Designing a minibinder against a Roseateles VapC toxin

An arginine beside a patch of hydrophobic side chains marks this site on the target, a VapC family toxin of a type II toxin-antitoxin system from Roseateles. A 67-residue minibinder lies against it through its second helix, where all the mutations below fall.

Target sequence: MTGIDTNILVRIFVSDDVRQTAIAQRFMEALTPEEPGYISTVALLELWWVLHRTYQMEKMALVRAVRRLLDAPHLLIEHKEEVSEAVGNFLTGNANLQDYLVERRCFGAGCARTMTFDRAAARSAGMTLVDQIPIASPAPNSVSTPSTAKMAAAIP

Starting binder: SPQLDALDRLQPYLLRQALKTFKADMKAAGGTKPDVKDAKRKYKLAQNEVYAQIFFSKLHVPAALAQ

The two are predicted to dock like this:
Amino acid sequence: MTGIDTNILVRIFVSDDVRQTAIAQRFMEALTPEEPGYISTVALLELWWVLHRTYQMEKMALVRAVRRLLDAPHLLIEHKEEVSEAVGNFLTGNANLQDYLVERRCFGAGCARTMTFDRAAARSAGMTLVDQIPIASPAPNSVSTPSTAKMAAAIP
Amino acid sequence: SPQLDALDRLQPYLLRQALKTFKADMKAAGGTKPDVKDAKRKYKLAQNEVYAQIFFSKLHVPAALAQ
């Protein structure tokens, strides 16, 4: 099983470097059921962000790109069913793909809800607003929740 | 492979359709800089979509039939 970095996937969807696209295509074609490729959810979110922000792909093109990977032979996609659900919710919703994937990953991990400050994520991605919670006595060792998805932090 | 040969013939056809749309968009832009830039952007995206479509279609052709 062979891991696939985001930059290989970018060359499959953006043919602005003919040589790198040809190399990426031959790599993908060489995958087999015995030696499949592996795509993490981190790499998928980074790919979505690069295609969206750097290459200005519209929503329908972004959905098709991710669905081509979900349907491709000899690719193992981390949390494939949750990714597929998140893409479907992204298509019909008004939040970003990362919001839907964060929510579905939290749900798949057994979370009763996913808390957010983001009103759009709460309305469209099934998250729960936290900014209406009354202030209570400080809990010992309170820990800040990390910002949402590495993808949002990794894109300029 | 007849399936791979069909896909190789389909690609230039789809690229010609993207070019036809681009030429129509350039004519409609009338030389205005924002509309020319947008037409060129859409053309690049359409070409990339054709390449991706053909590539993933070829991936679905079984290796035994690809010979």

All structures and binding effects here are computed, and none has been checked by experiment. Each step modifies the baseline, the best design so far. Residues belong to the binder unless marked as the target's.

1. What does R41I do? Prediction: It ties with the baseline in silico. Isoleucine rests against target Q56 as arginine does, suggesting that this contact needs no charge. R41 stays.

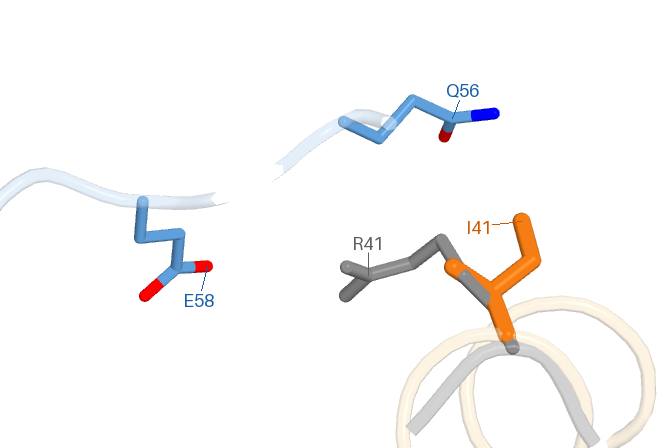
R41I near target Q56 and E58, with the old side chain gray, the new one orange and target residues blue. Only one of the repeated predictions is pictured each time, with dashes for its possible hydrogen bonds; only those that persist from model to model count as bonds in the text.

2. How does A52Y fare? Prediction: It outperforms the baseline in silico. Alanine touches only target F13, whereas tyrosine also reaches target A65 and R68 and hydrogen-bonds to the A65 backbone. The ring probably fills space that a methyl group leaves open. Q53 and S57 gain hydrogen bonds to target R68, which loses its salt bridge to binder E49, and R41 pairs with target E58. A52Y is carried forward.

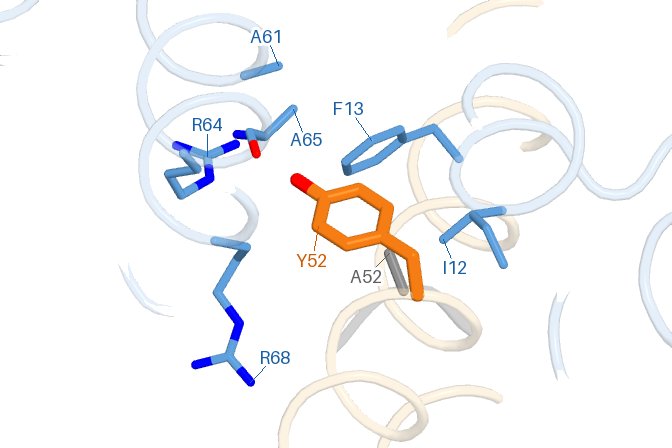
A52Y with target F13, A65 and R68.

3. What follows from F56M? Prediction: The variant underperforms by a wide margin in silico. F56 nestles among target I12, F13, R68, L69 and A72, and a flexible methionine may fill this largely hydrophobic pocket poorly. The variant cannot be placed reliably, so its contacts are unknown. F56 stays.

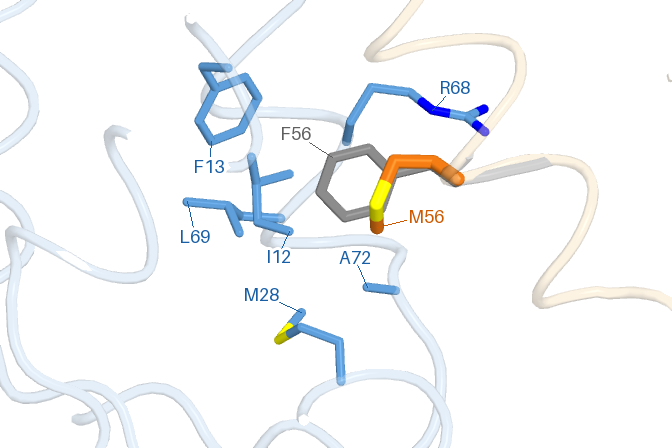
F56M overlaid on the baseline pose, among target I12, F13, R68, L69 and A72.

4. What if R41Q and L59E come together? Prediction: The pair greatly underperforms in silico and is dropped. In the baseline, R41 engages target Q56 and E58, while L59 lies against target M28, E29 and P73. A glutamate there could lose hydrophobic contact and repel target E29, but the variant's binding geometry is uncertain and neither mutation is tested alone.

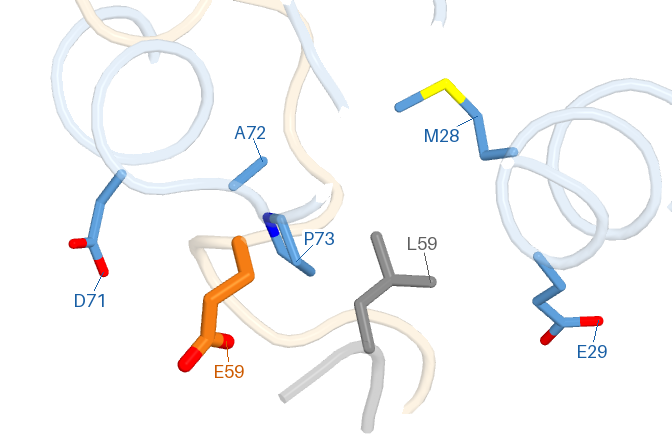
L59E overlaid on the baseline pose, near target M28, E29 and P73.

5. How do R41A and F55M compare? Prediction: In silico, they underperform severely and are discarded. A41 gives up target Q56 and E58. M55 keeps target I12 and Q25 but loses the ring's contacts with target M28 and E29, and Y52 loses its hydrogen bond. Thinner packing is a plausible cause, though either mutation could contribute.

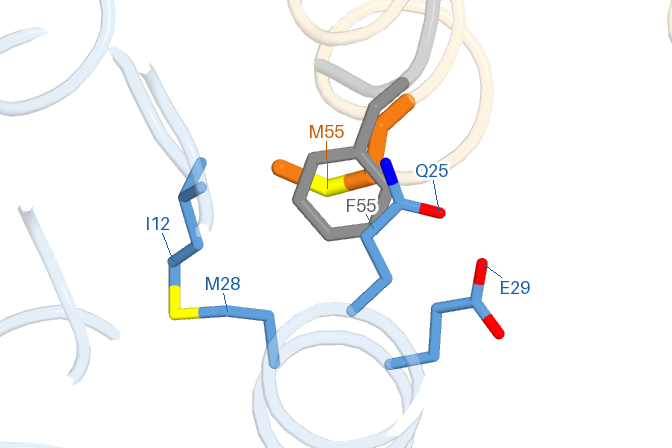
F55M with target I12, Q25, M28 and E29.

6. What comes of N48D with P62K? Prediction: Together they outperform the baseline in silico. D48 preserves asparagine's contact with target V14 and its hydrogen bond to the target S15 backbone. K62 forms a salt bridge with target E29, where proline has no lasting contact. A63 now meets target P73, and R41 trades its bridge to target E58 for another hydrogen bond to target Q56. The new charge pair may help, but the credit cannot be divided. Both mutations join the baseline.

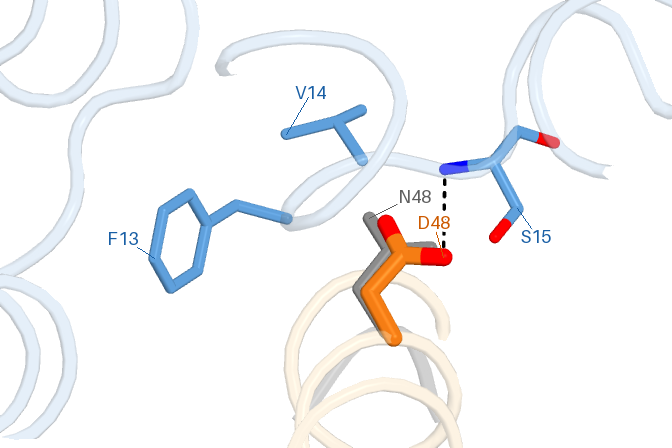
N48D beside target F13, V14 and S15.

7. What is the effect of H60R? Prediction: Performance in silico is about level. Histidine hydrogen-bonds to target D71 and leans on target P73, while arginine only grazes them and target R68. The contacts do not explain why this costs so little. H60 stays.

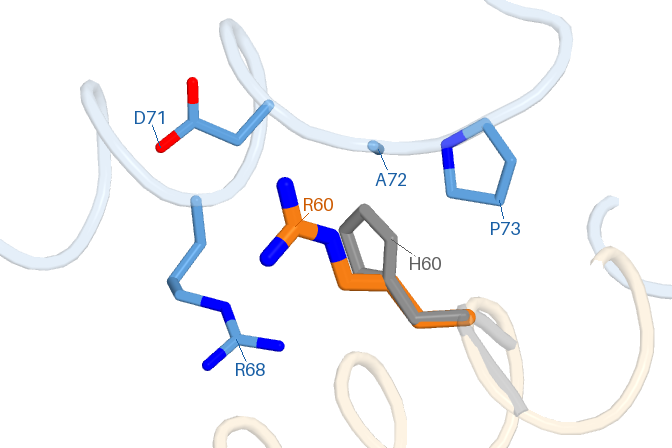
H60R near target R68, D71 and P73.

8. How does F56Y do? Prediction: It underperforms in silico. Tyrosine keeps most of phenylalanine's neighbors but loses target L69, although Y52 gains target I12. The added hydroxyl may sit poorly in this nonpolar pocket and shift the ring. F56 is retained.

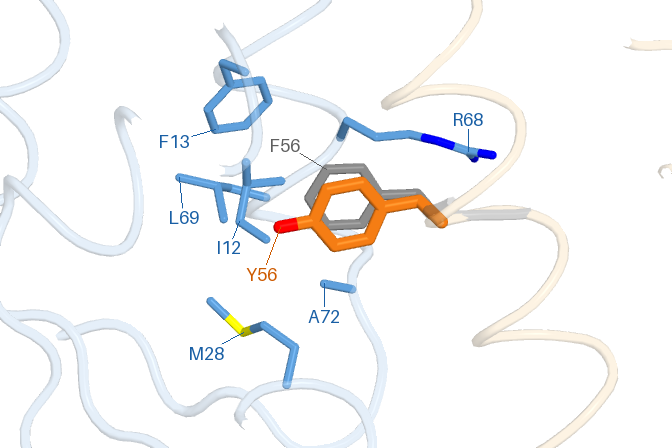
F56Y among target I12, F13, R68, L69 and A72.

9. What happens with Q53R? Prediction: It roughly matches the baseline in silico. Glutamine's hydrogen bond to target R68 gives way to two positive charges close together, and Y52 and S57 lose their hydrogen bonds too. These contacts look unfavorable and leave the tie unexplained. Q53 stays.

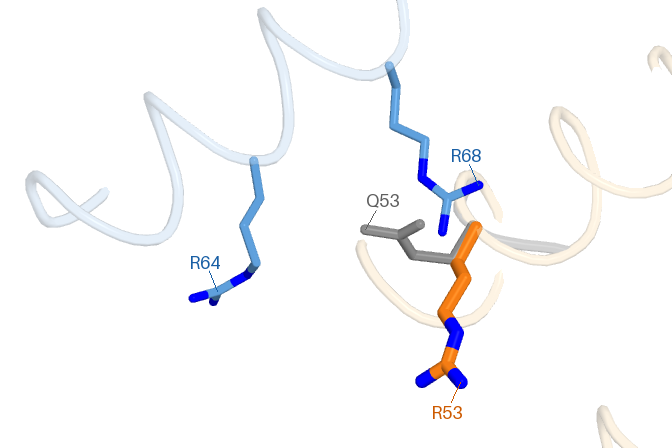
Q53R beside target R64 and R68.

10. What about Y52T with F56Y? Prediction: This combination underperforms heavily in silico. T52 touches target F13 and R68 and hydrogen-bonds to the target I12 backbone, but misses target A65. Y56 again loses target L69. Q53 and S57 release target R68, which pairs with binder E49 instead. The drop exceeds that of F56Y alone, suggesting that shrinking Y52 adds a cost. Neither mutation is kept.

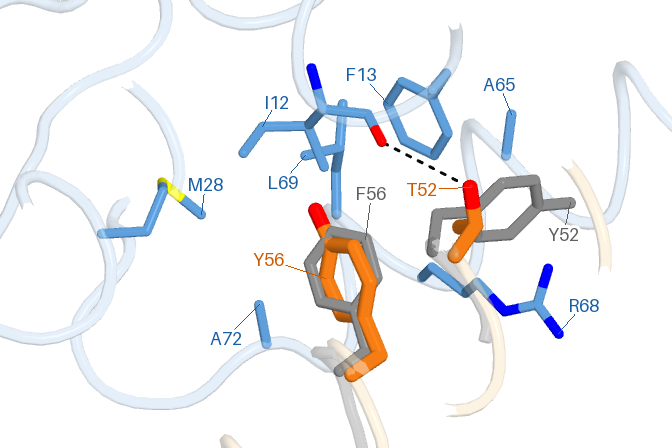
Y52T and F56Y with target I12, F13, A65, R68 and L69.

11. Where do R41H and L45I leave the design? Prediction: It holds about even in silico. Histidine retains arginine's packing and backbone hydrogen bond at target Q56, and isoleucine replaces leucine against target M57. Both seem adequate substitutes, but the baseline stands.

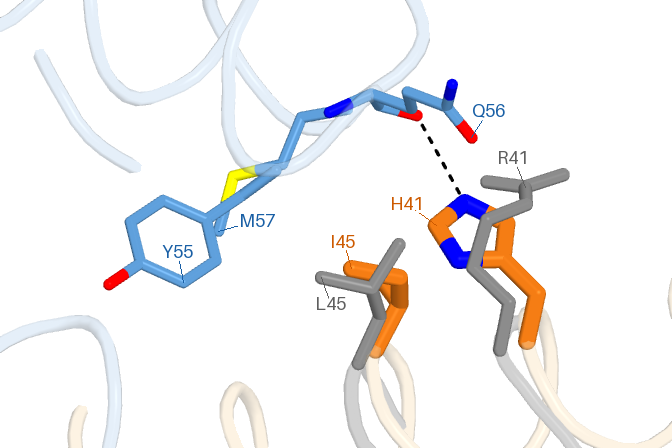
R41H and L45I near target Y55, Q56 and M57.

12. How does F56Y fare alongside L59F? Prediction: The pair underperforms in silico and is set aside. F59 meets target M28, E29 and P73 just as leucine does, while Y56 once more lacks target L69. The result resembles F56Y alone, so the larger residue at 59 apparently offers no rescue.

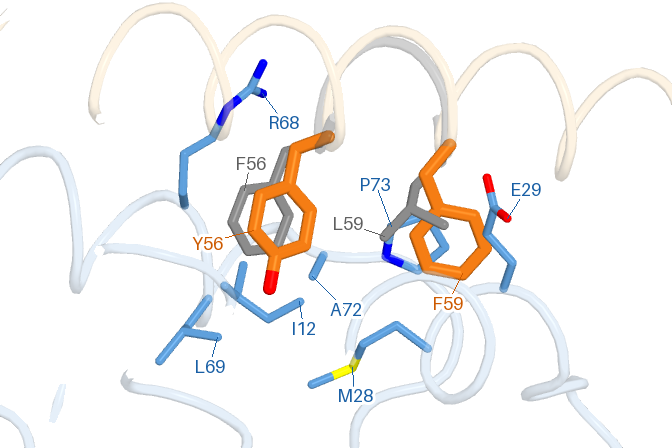
F56Y and L59F with target M28, E29, L69 and P73.

13. What does K44R do? Prediction: Little changes in silico. Lysine forms a salt bridge with target D16, whereas arginine, despite its equal charge, finds no stable partner. That bridge may therefore contribute little. K44 stays.

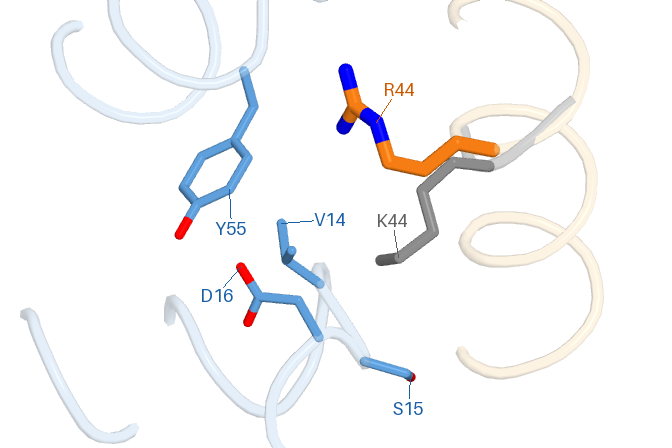
K44R near target V14, S15 and D16.

14. What results from F55Y with A63V? Prediction: The variant underperforms in silico and is dropped. Y55 gains a hydrogen bond to the target Q25 backbone but loses target M28. V63 keeps target P73 and adds target P33. Meanwhile, L59 exchanges target M28 and P73 for H74, and K62 loses its salt bridge. Disturbed packing may outweigh the gains, though neither mutation can be singled out.

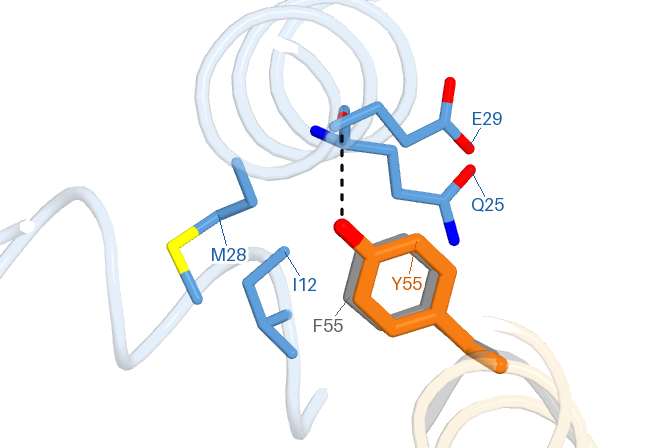
F55Y with target I12, Q25, M28 and E29.

15. How do R41F and S57A perform? Prediction: They are on a par with the baseline in silico. F41 touches target Q56 without arginine's hydrogen bonds, and A57 merely brushes target R68, to which serine hydrogen-bonds. These polar links appear dispensable. The baseline is unchanged.

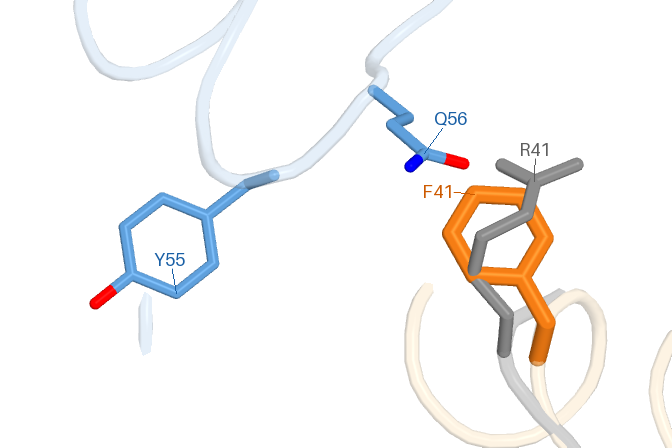
R41F beside target Y55 and Q56.

16. What is the effect of L45P? Prediction: It underperforms in silico. Leucine's contact with target M57 disappears, as does the hold of R41 on target Q56. Proline lacks a backbone NH and may distort the helix, which would explain why isoleucine is tolerated here and proline is not. L45 stays.

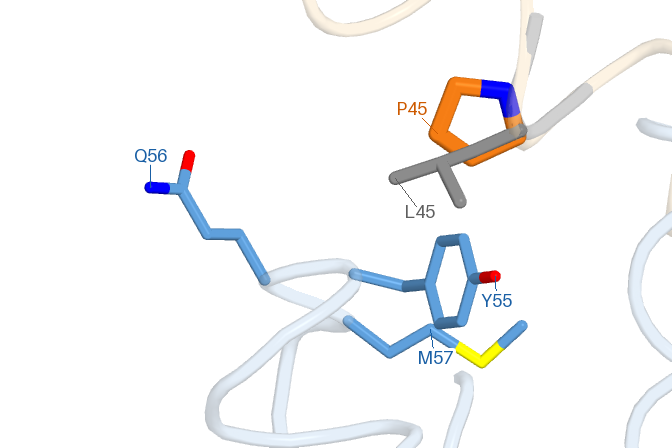
L45P near target Y55, Q56 and M57.

17. What happens with Q53E? Prediction: The result in silico is about a tie. Glutamate still lies against target R68 and replaces glutamine's hydrogen bond with a salt bridge, while Y52 loses its bond to the target A65 backbone. Since arginine also ties, charge at 53 seems to matter little. Q53 stays.

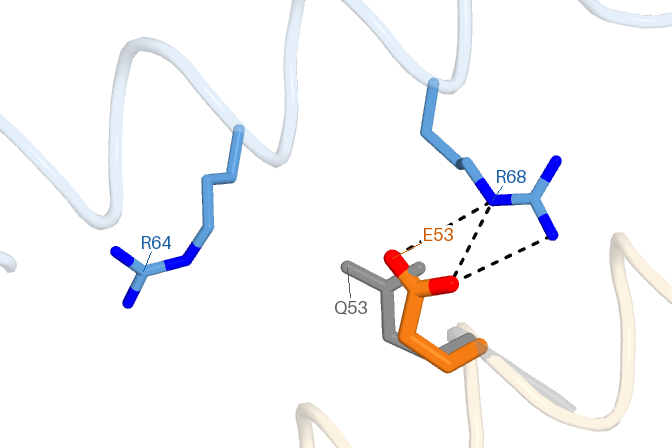
Q53E beside target R64 and R68.

The best design comes from step 6 and carries N48D, A52Y and P62K. It far outperforms the start in silico, and its interface is predicted with confidence.

Final binder: SPQLDALDRLQPYLLRQALKTFKADMKAAGGTKPDVKDAKRKYKLAQDEVYYQIFFSKLHVKAALAQ

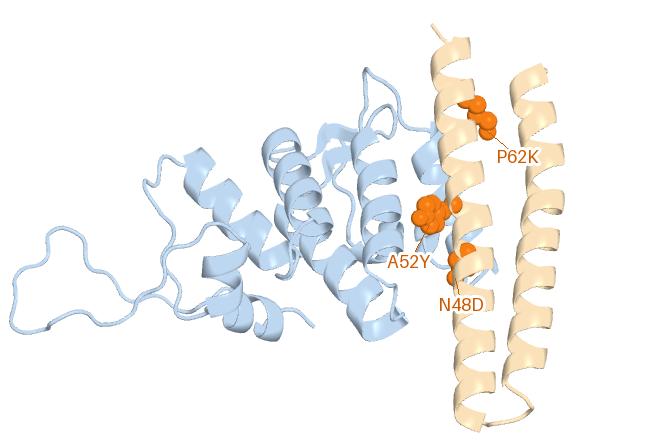
The final complex, with the target pale blue, the binder pale orange and the side chains from N48D, A52Y and P62K as orange spheres.

The predictions favor a helix with an aromatic center. Position 52 suits a tyrosine spanning target F13, A65 and R68, and position 56 a phenylalanine reaching target L69. F55 and L59 cover the area around target M28 and seem best kept hydrophobic, although they are changed only in paired mutations. D48 by target S15 and K62 opposite target E29 are favored as a pair. Positions 41, 44, 53, 57 and 60 tolerate some substitution with no clear predicted gain.

The predictions disfavor methionine or tyrosine at 56, a small residue at 52 and proline at 45. Less certainly, they also argue against glutamate at 59 and methionine or tyrosine at 55. Overall, well-fitted rings appear to count for more at this site than any single hydrogen bond or salt bridge.